The target is a bacterial DUF302 domain-containing protein.

Target sequence: MSAYGIRRILDVPYETAIEKITAALKEQGFGVLTEIDMKATLKKKLDVDVDQYVILGACNPHLAYTALQKEQEIGLLLPCNVIVYAHEGKSVVSILDPEVMMGVTDNDALKSIAGQAREKLEAALNMI

Starting nanobody, numbered sequentially along its chain: EVQLVESGGGLVQAGGSLRLSCVASGIIFTLGRSAWYRQPPGNERDWVATIRFDDTSYADSVKGRFTVSRDNAKNTLYLQMNSLEPEDTATYYCWDLVEAIWGQGTLVTVSS

Predicted structure:
Amino acid sequence: MSAYGIRRILDVPYETAIEKITAALKEQGFGVLTEIDMKATLKKKLDVDVDQYVILGACNPHLAYTALQKEQEIGLLLPCNVIVYAHEGKSVVSILDPEVMMGVTDNDALKSIAGQAREKLEAALNMI
Amino acid sequence: EVQLVESGGGLVQAGGSLRLSCVASGIIFTLGRSAWYRQPPGNERDWVATIRFDDTSYADSVKGRFTVSRDNAKNTLYLQMNSLEPEDTATYYCWDLVEAIWGQGTLVTVSS
């Protein structure tokens, strides 16, 4: 278990886990802006077969806008990445902990935003 | 407004074929992850097939019988269902990742 993520293990298929977390994120105001399918990408680029793994870039526009007003280069730490991967017959959903990520900055104005983001992301994980 | 509208369901005998369509408005079915799900009577909604770019994947229960495809010019997602079995009876829904939305569903009934 990574020190920089919050996670849930689901006893559902990989594709269903993607649908579930996406719906839960939407309920918390987070839309998916980017998708990287690691299995497809590594097969195409390196001809390597790996298990199902997707990276989703999730964004709450209100929180992102507020963060941008406090830190011009905050885009280097956005969007909040969400991963879903197959492991031992189950699906793992793990979301970047924004409080850990914002901890790399010296900008105290970001603490409240990071806390609000974490609260919403944890609520999304608790719904699935 | 963003909508997904499924059509093409109906009553078919076992061994038959149907093609389902899902027309999108307010979004475009390009480059993204889209999927078909089905909900058998009295059961949970189950994943059926996914398409992302040119990559497709299928649930084991439908592999070799169903084909998902997309016509970008018509902004339409398709599910070609062949060799239908009574166990395929369900309401079929299309789903799209970008807006995390469902269509209203189209009923497929396979009689024995």
């Amino acid at each position: 278990m990574s020190a920089y993520g919050i996670r849930r293990i689901l006893d559902v298929p990989y594709e269903t886990a993607i649908e579930k977390i996406t719906a839960a994120l939407k309920e918390q105001g987070f839309g998916v802006l980017t998708e990287i399918d690691m299995k497809a990408t590594l097969k195409k680029k390196l001809d390597v077969d790996v298990d199902q793994y997707v990276i989703l870039g999730a964004c709450n526009p209100h929180l992102a806008y507020t963060a941008l007003q406090k830190e011009q280069e905050i885009g280097l730490l956005l969007p909040c990445n969400v991963i879903v991967y197959a492991h031992e017959g189950k699906s793992v959903v793990s979301i970047l902990d924004p409080e850990v990520m914002m901890g790399v900055t010296d900008n105290d104005a970001l603490k409240s935003i990071a806390g609000q983001a974490r609260e919403k992301l944890e609520a999304a994980l608790n719904m699935i | 407004e963003v909508q997904l509208v499924e059509s093409g369901g109906g009553l078919v005998q076992a061994g038959g074929s149907l093609r389902l369509s899902c027309v999108a408005s307010g979004i475009i079915f390009t480059l993204g992850r889209s999927a078909w799900y089905r909900q058998p009577p009295g059961n949970e909604r189950d994943w059926v097939a996914t398409i992302r770019f040119d990559d497709t994947s299928y649930a084991d229960s439908v592999k070799g019988r169903f084909t998902v495809s997309r016509d970008n010019a018509k902004n339409t997602l398709y599910l070609q269902m062949n060799s239908l079995e009574p166990e395929d009876t369900a309401t079929y829904y299309c789903w799209d990742l970008v807006e995390a939305i469902w269509g209203q569903g189209t009923l497929v009934t396979v009689s024995s």

The structures and binding effects described here, however plausible, are computed predictions and not measurements.

The first variant combines R33T and D55E, a pair predicted to be detrimental to binding. In the starting binder, Arg33 of CDR1 forms salt bridges with the target's Glu15, Glu35 and Asp37 and lies against its Ile18, while Asp55 of CDR2 only grazes target Ala40. The variant cannot be placed reliably on the target. Threonine has neither the reach nor the charge of arginine, which makes it the likelier cause, although the replacements are not tested separately. The starting design remains the baseline, the best design so far, on which the next variant is built.

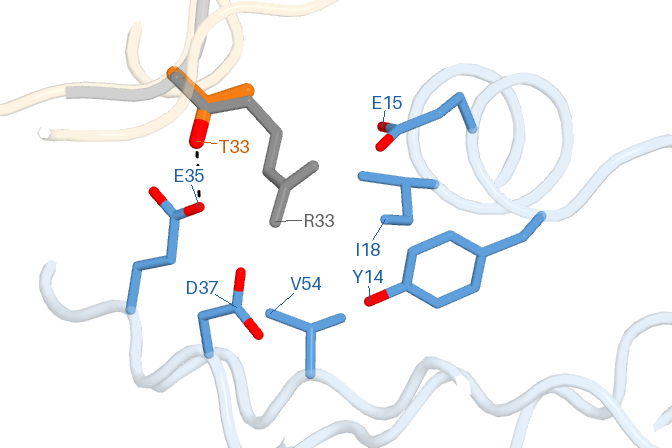
R33T near target Glu15, Glu35 and Asp37, with the old side chain in gray, the new one in orange and target residues in blue. Each close-up shows one of several predicted models, with close polar atoms joined by dashes; the text follows the consensus of the predictions, so the two can differ.

R33K with S57E may render the binder far less potent than the baseline, according to the prediction. Again no dependable bound structure emerges. Lysine keeps the positive charge but lacks arginine's flat guanidinium group, which can donate hydrogen bonds in several directions. The binder's Ser57, in CDR2, lies at the edge of target Glu15, so a glutamate there could also introduce repulsion.

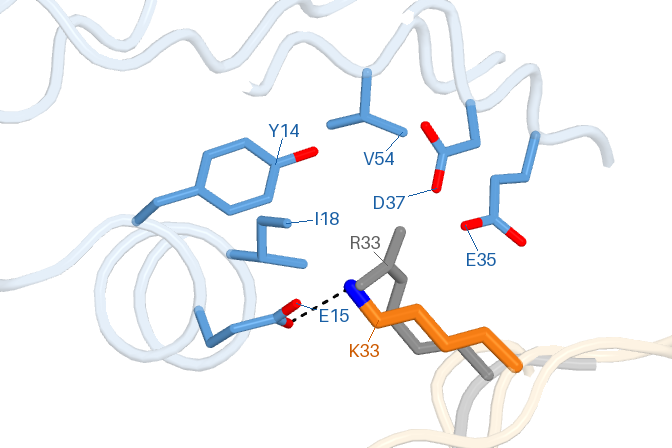
R33K with target Glu15, Ile18, Glu35 and Asp37.

The binder bearing R33K and E99Y is predicted to underperform the baseline by a wide margin. Its position on the target is also uncertain. Binder Glu99, in CDR3, hydrogen-bonds to target Lys26 through its backbone, which tyrosine could in principle do too. Since R33K is common to this variant and the previous one, charge alone may be insufficient at position 33, though the accompanying replacements could contribute.

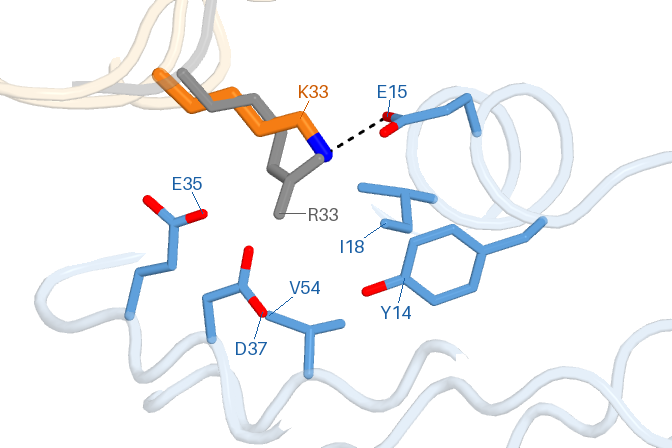
R33K among target Tyr14, Glu15, Glu35 and Asp37.

For binding to the target, F53G with V98A is computed to be beneficial. Binder position 53, in CDR2, makes no lasting contact as either phenylalanine or glycine. In CDR3, Val98 brushes target Val32, and alanine gives up even that. The contacts do not explain the gain, and neither replacement can be credited alone. Both enter the baseline.

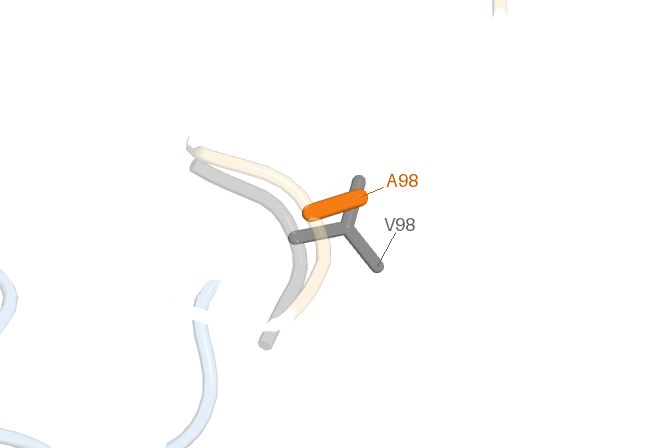
V98A, with no target residue close enough to be drawn.

D54A with L97N is expected to leave the binder about as potent as the baseline. Binder position 54, in CDR2, has no steady contact before or after. In CDR3, Leu97 rests against target Thr22 and Glu35, whereas asparagine keeps only Thr22 and adds a hydrogen bond to it. Elsewhere, binder Trp95 meets target Ala23 and the backbone of binder Ala100 bonds to target Lys26, but binder Arg33 loses its salt bridge to target Asp37. These changes may cancel out, and neither replacement is kept.

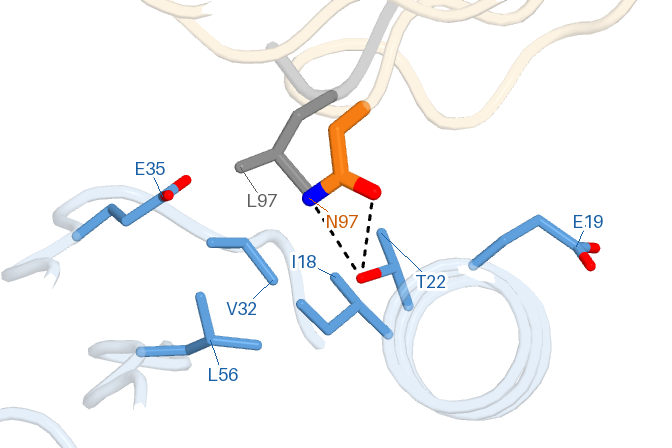
L97N beside target Thr22, Val32 and Glu35.

With L97N alone, the binder is predicted to perform like the baseline. The hydrogen bonds from its Asn97 to target Thr22 and from its Ala100 backbone to target Lys26 appear again, so they do not require D54A. Polar contacts seem to compensate for the lost leucine packing without surpassing it. The baseline is unchanged.

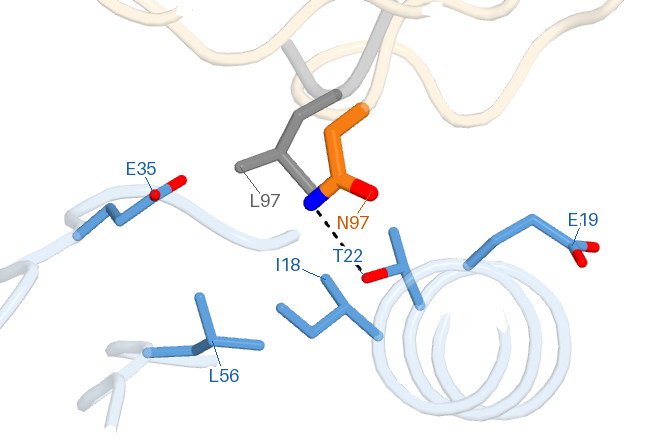
L97N with target Ile18, Glu19, Thr22 and Glu35.

For modelled binding, D55S is neutral. Serine at this CDR2 position skims target Ala40 just as aspartate does, suggesting that the negative charge contributes little in this design. The replacement is not carried forward.

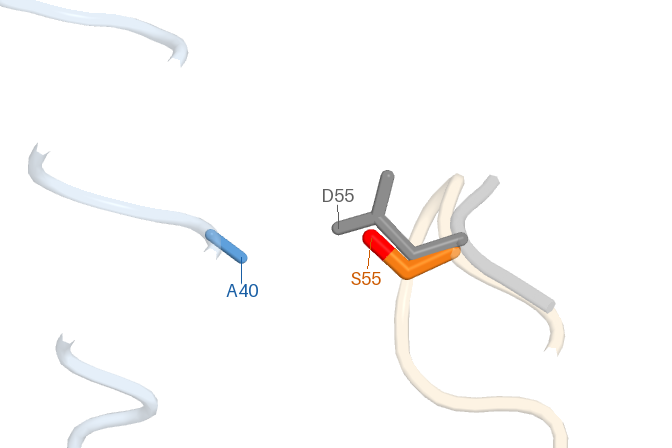
D55S beside target Ala40.

D55V is expected to make the binder roughly as potent as the baseline. Valine loses the faint contact with target Ala40, while binder Arg52 picks up a hydrogen bond to the backbone of target Glu35. Tolerance of both a small polar side chain and a branched hydrophobic one fits a position on the rim of the interface. The binder keeps Asp55.

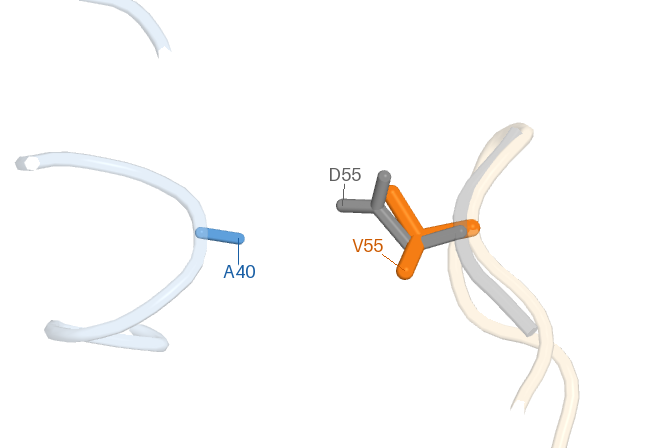
D55V beside target Ala40.

The variant carrying G32D and I101W falls far below the baseline in predicted binding. Binder Gly32, in CDR1, lightly touches target Glu35, but aspartate there finds no stable partner. Position 101, in CDR3, only grazes target Lys26 with either side chain. Binder Leu31 gains packing against target Val32 and Leu33, and binder Leu97 against target Leu56, while binder Arg33 leaves target Ile18. Repulsion between the new aspartate and target Glu35 is a reasonable explanation, though the bulky tryptophan may share the blame.

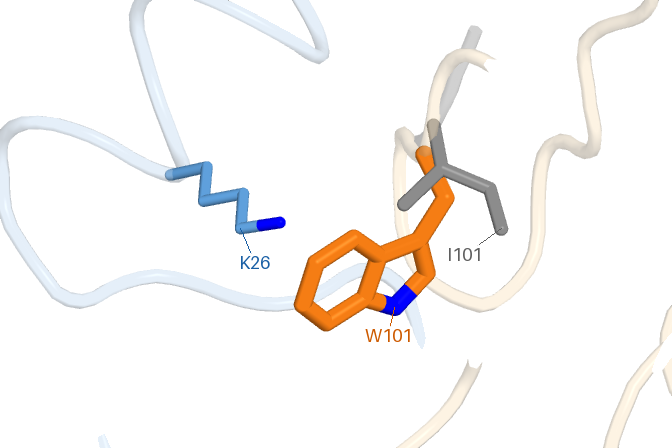
I101W beside target Lys26.

G32L together with L97N is predicted to benefit binding. Where glycine has no side chain to offer, binder Leu32 lies along a target strand, covering Val32, Leu33, Thr34 and Glu35. Binder Asn97 stays against target Thr22 and now hydrogen-bonds to target Glu35.

The charged contacts rearrange too. Binder Arg33 gives up its salt bridges to target Glu35 and Asp37, but bonds to Glu35 through its own backbone and gains a hydrogen bond to the backbone of target Glu15. Binder Arg52 gains a salt bridge to target Asp37. Because L97N alone is neutral, the leucine appears to drive the improvement, possibly with help from the asparagine. Both join the baseline.

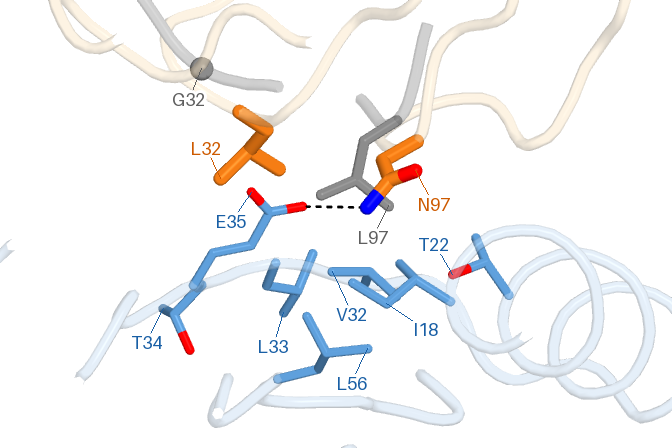
L97N and G32L with target Thr22, Val32, Leu33, Thr34 and Glu35.

R33K with R52V may, by the prediction, render the binder much less potent. In the baseline, binder Arg33 pairs with Glu15 on a target helix, and Arg52 of CDR2 pairs with Glu35 and Asp37 on the target strand. The variant has no trustworthy bound structure. Valine cannot form salt bridges and lysine imitates arginine imperfectly, so the hold on both acidic sites probably suffers.

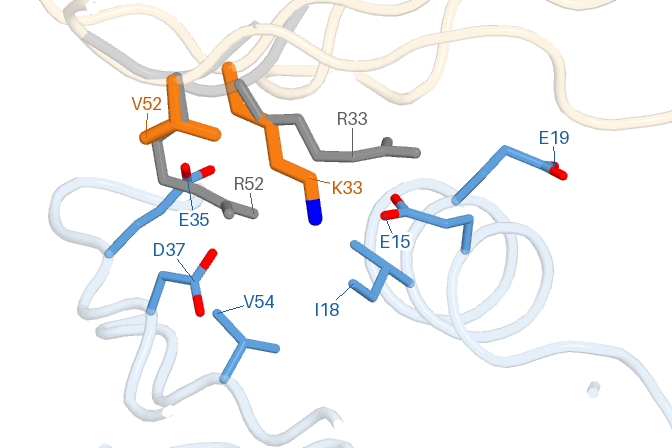
R33K and R52V, laid onto the earlier design's pose, with target Glu15, Glu35 and Asp37.

The binder bearing R52N is computed to underperform the baseline severely. Asparagine still hydrogen-bonds to target Glu35, but the salt bridges to that residue and target Asp37 disappear. The loss spreads: binder Leu32 leaves target Val32, binder Arg33 loses its bond to the backbone of target Glu15, and binder Asn97 releases target Glu35. This single replacement suggests that a short, neutral side chain cannot stand in for a long, positive one here.

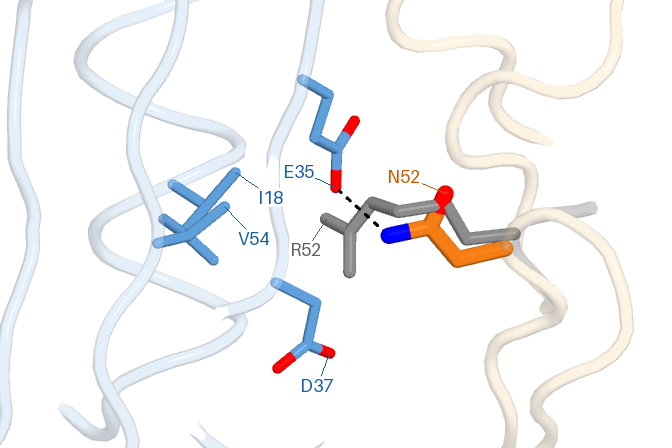
R52N with target Ile18, Glu35, Asp37 and Val54.

For binding to the target, L32W is predicted to be strongly detrimental. Tryptophan keeps contact with target Leu33 and Thr34 but loses the flanking Val32 and Glu35. Binder Arg33 returns to its earlier salt bridges at the expense of its backbone-mediated hydrogen bonds, and binder Arg52 loses its bridge to target Asp37. The large, rigid ring seems to fit the strand less well than leucine, so hydrophobic bulk is not enough.

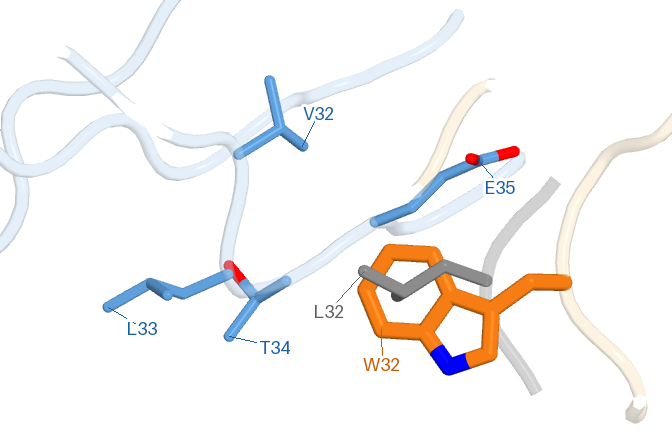
L32W with target Val32, Leu33, Thr34 and Glu35.

W95K is expected to leave the binder far less potent than the baseline. Binder Trp95, in CDR3, lies across Glu19, Thr22 and Ala23 of the target helix, and the lysine variant cannot be positioned with confidence. Although a positive charge might seem to suit target Glu19, this surface probably needs the broad ring, which a thin, flexible chain cannot replace.

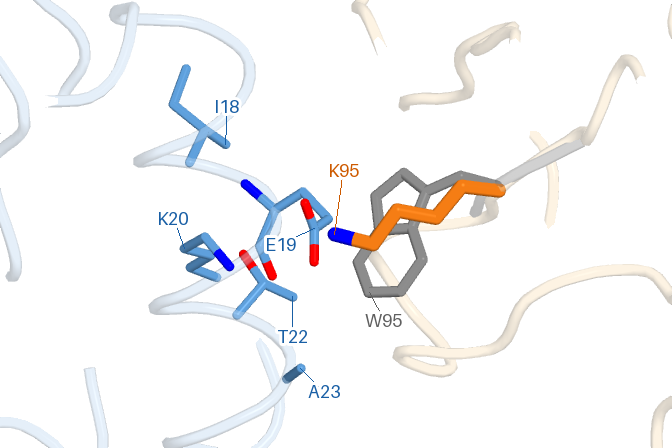
W95K, laid onto the earlier design's pose, with target Glu19, Thr22 and Ala23.

The binder bearing L31D is predicted to outperform the baseline. Neither leucine nor aspartate at this CDR1 position touches the target consistently, so the contacts offer no explanation. An effect on the loop that presents the binder's Leu32 and Arg33 is possible but speculative. L31D is carried forward.

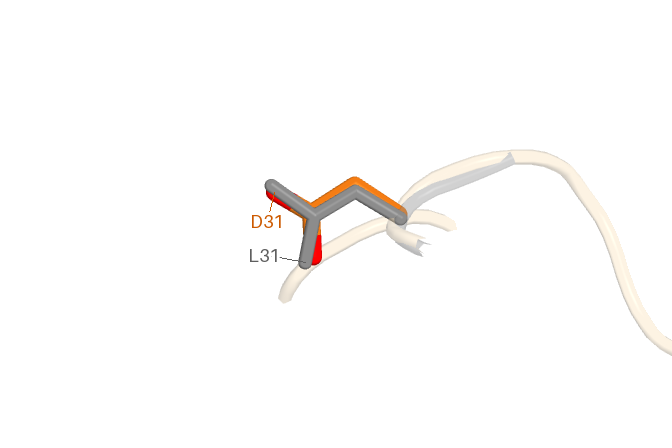
L31D, with no target residue near enough to be shown.

In terms of computed binding, L32G is highly detrimental. The packing along target Val32 to Glu35 shrinks to a glancing touch on Glu35, and binder Arg52 no longer rests against that glutamate. Since binder Asn97 is still present, this reversal supports the inference that the leucine side chain is central to the earlier gain.

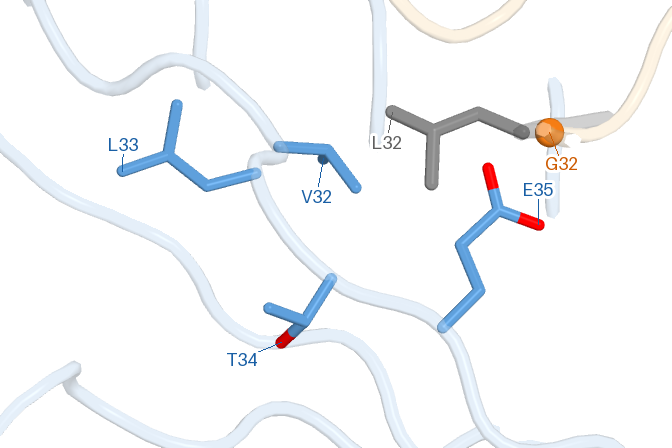
L32G with target Val32, Leu33, Thr34 and Glu35.

R52N with D54A is predicted to render the binder far less potent. As before, binder Asn52 offers a hydrogen bond to target Glu35 in place of salt bridges to target Glu35 and Asp37, while position 54 stays out of steady contact. Binder Arg33 recovers a salt bridge to target Glu35 but loses its bond to the backbone of target Glu15. Given its effect alone, R52N is the likely cause, and the baseline stands.

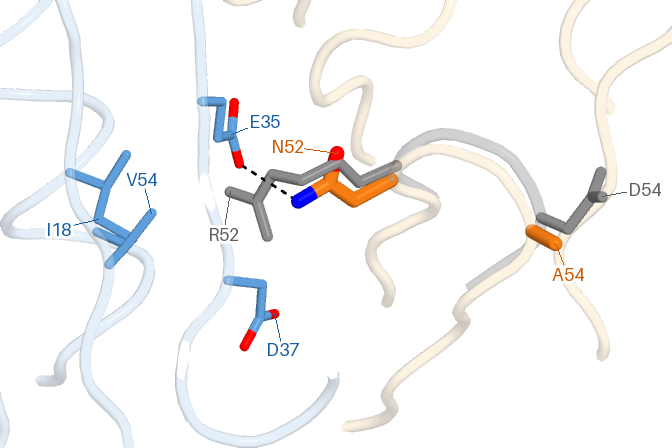
R52N and D54A with target Ile18, Glu35, Asp37 and Val54.

The best design overall carries L31D, G32L, F53G, L97N and V98A, and is predicted to bind far better than the starting nanobody.

Final sequence: EVQLVESGGGLVQAGGSLRLSCVASGIIFTDLRSAWYRQPPGNERDWVATIRGDDTSYADSVKGRFTVSRDNAKNTLYLQMNSLEPEDTATYYCWDNAEAIWGQGTLVTVSS

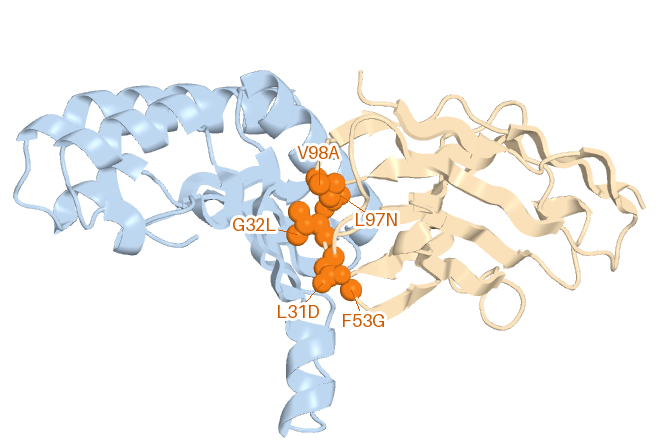
The final complex, with the target in pale blue, the binder in pale orange and side chains that differ from the start as orange spheres.

The predictions favor a binder that meets this target's acidic residues with arginine and covers the neighboring surfaces with well-fitted hydrophobic side chains. Binder Arg33 engages target Glu15, and binder Arg52 engages target Glu35 and Asp37. Leucine at binder position 32 suits the target strand, and tryptophan at 95 suits the helix. The binder's Tyr37, Trp47, Thr50 and Trp102 add contacts around target Glu15 and Glu19, although no variant tests them.

There is more freedom at binder position 97, which accepts leucine or asparagine, and at 55, where serine and valine are tolerated in an earlier baseline, though Asp55 forms a salt bridge with target Lys44 in the final model. The binder's Asp31 and its Gly53 and Ala98 pair are favored for reasons the contacts do not reveal. The predictions argue against replacing either arginine, putting lysine at 95, or using glycine or tryptophan at 32, and, less certainly, against placing an acidic side chain at 32 beside target Glu35.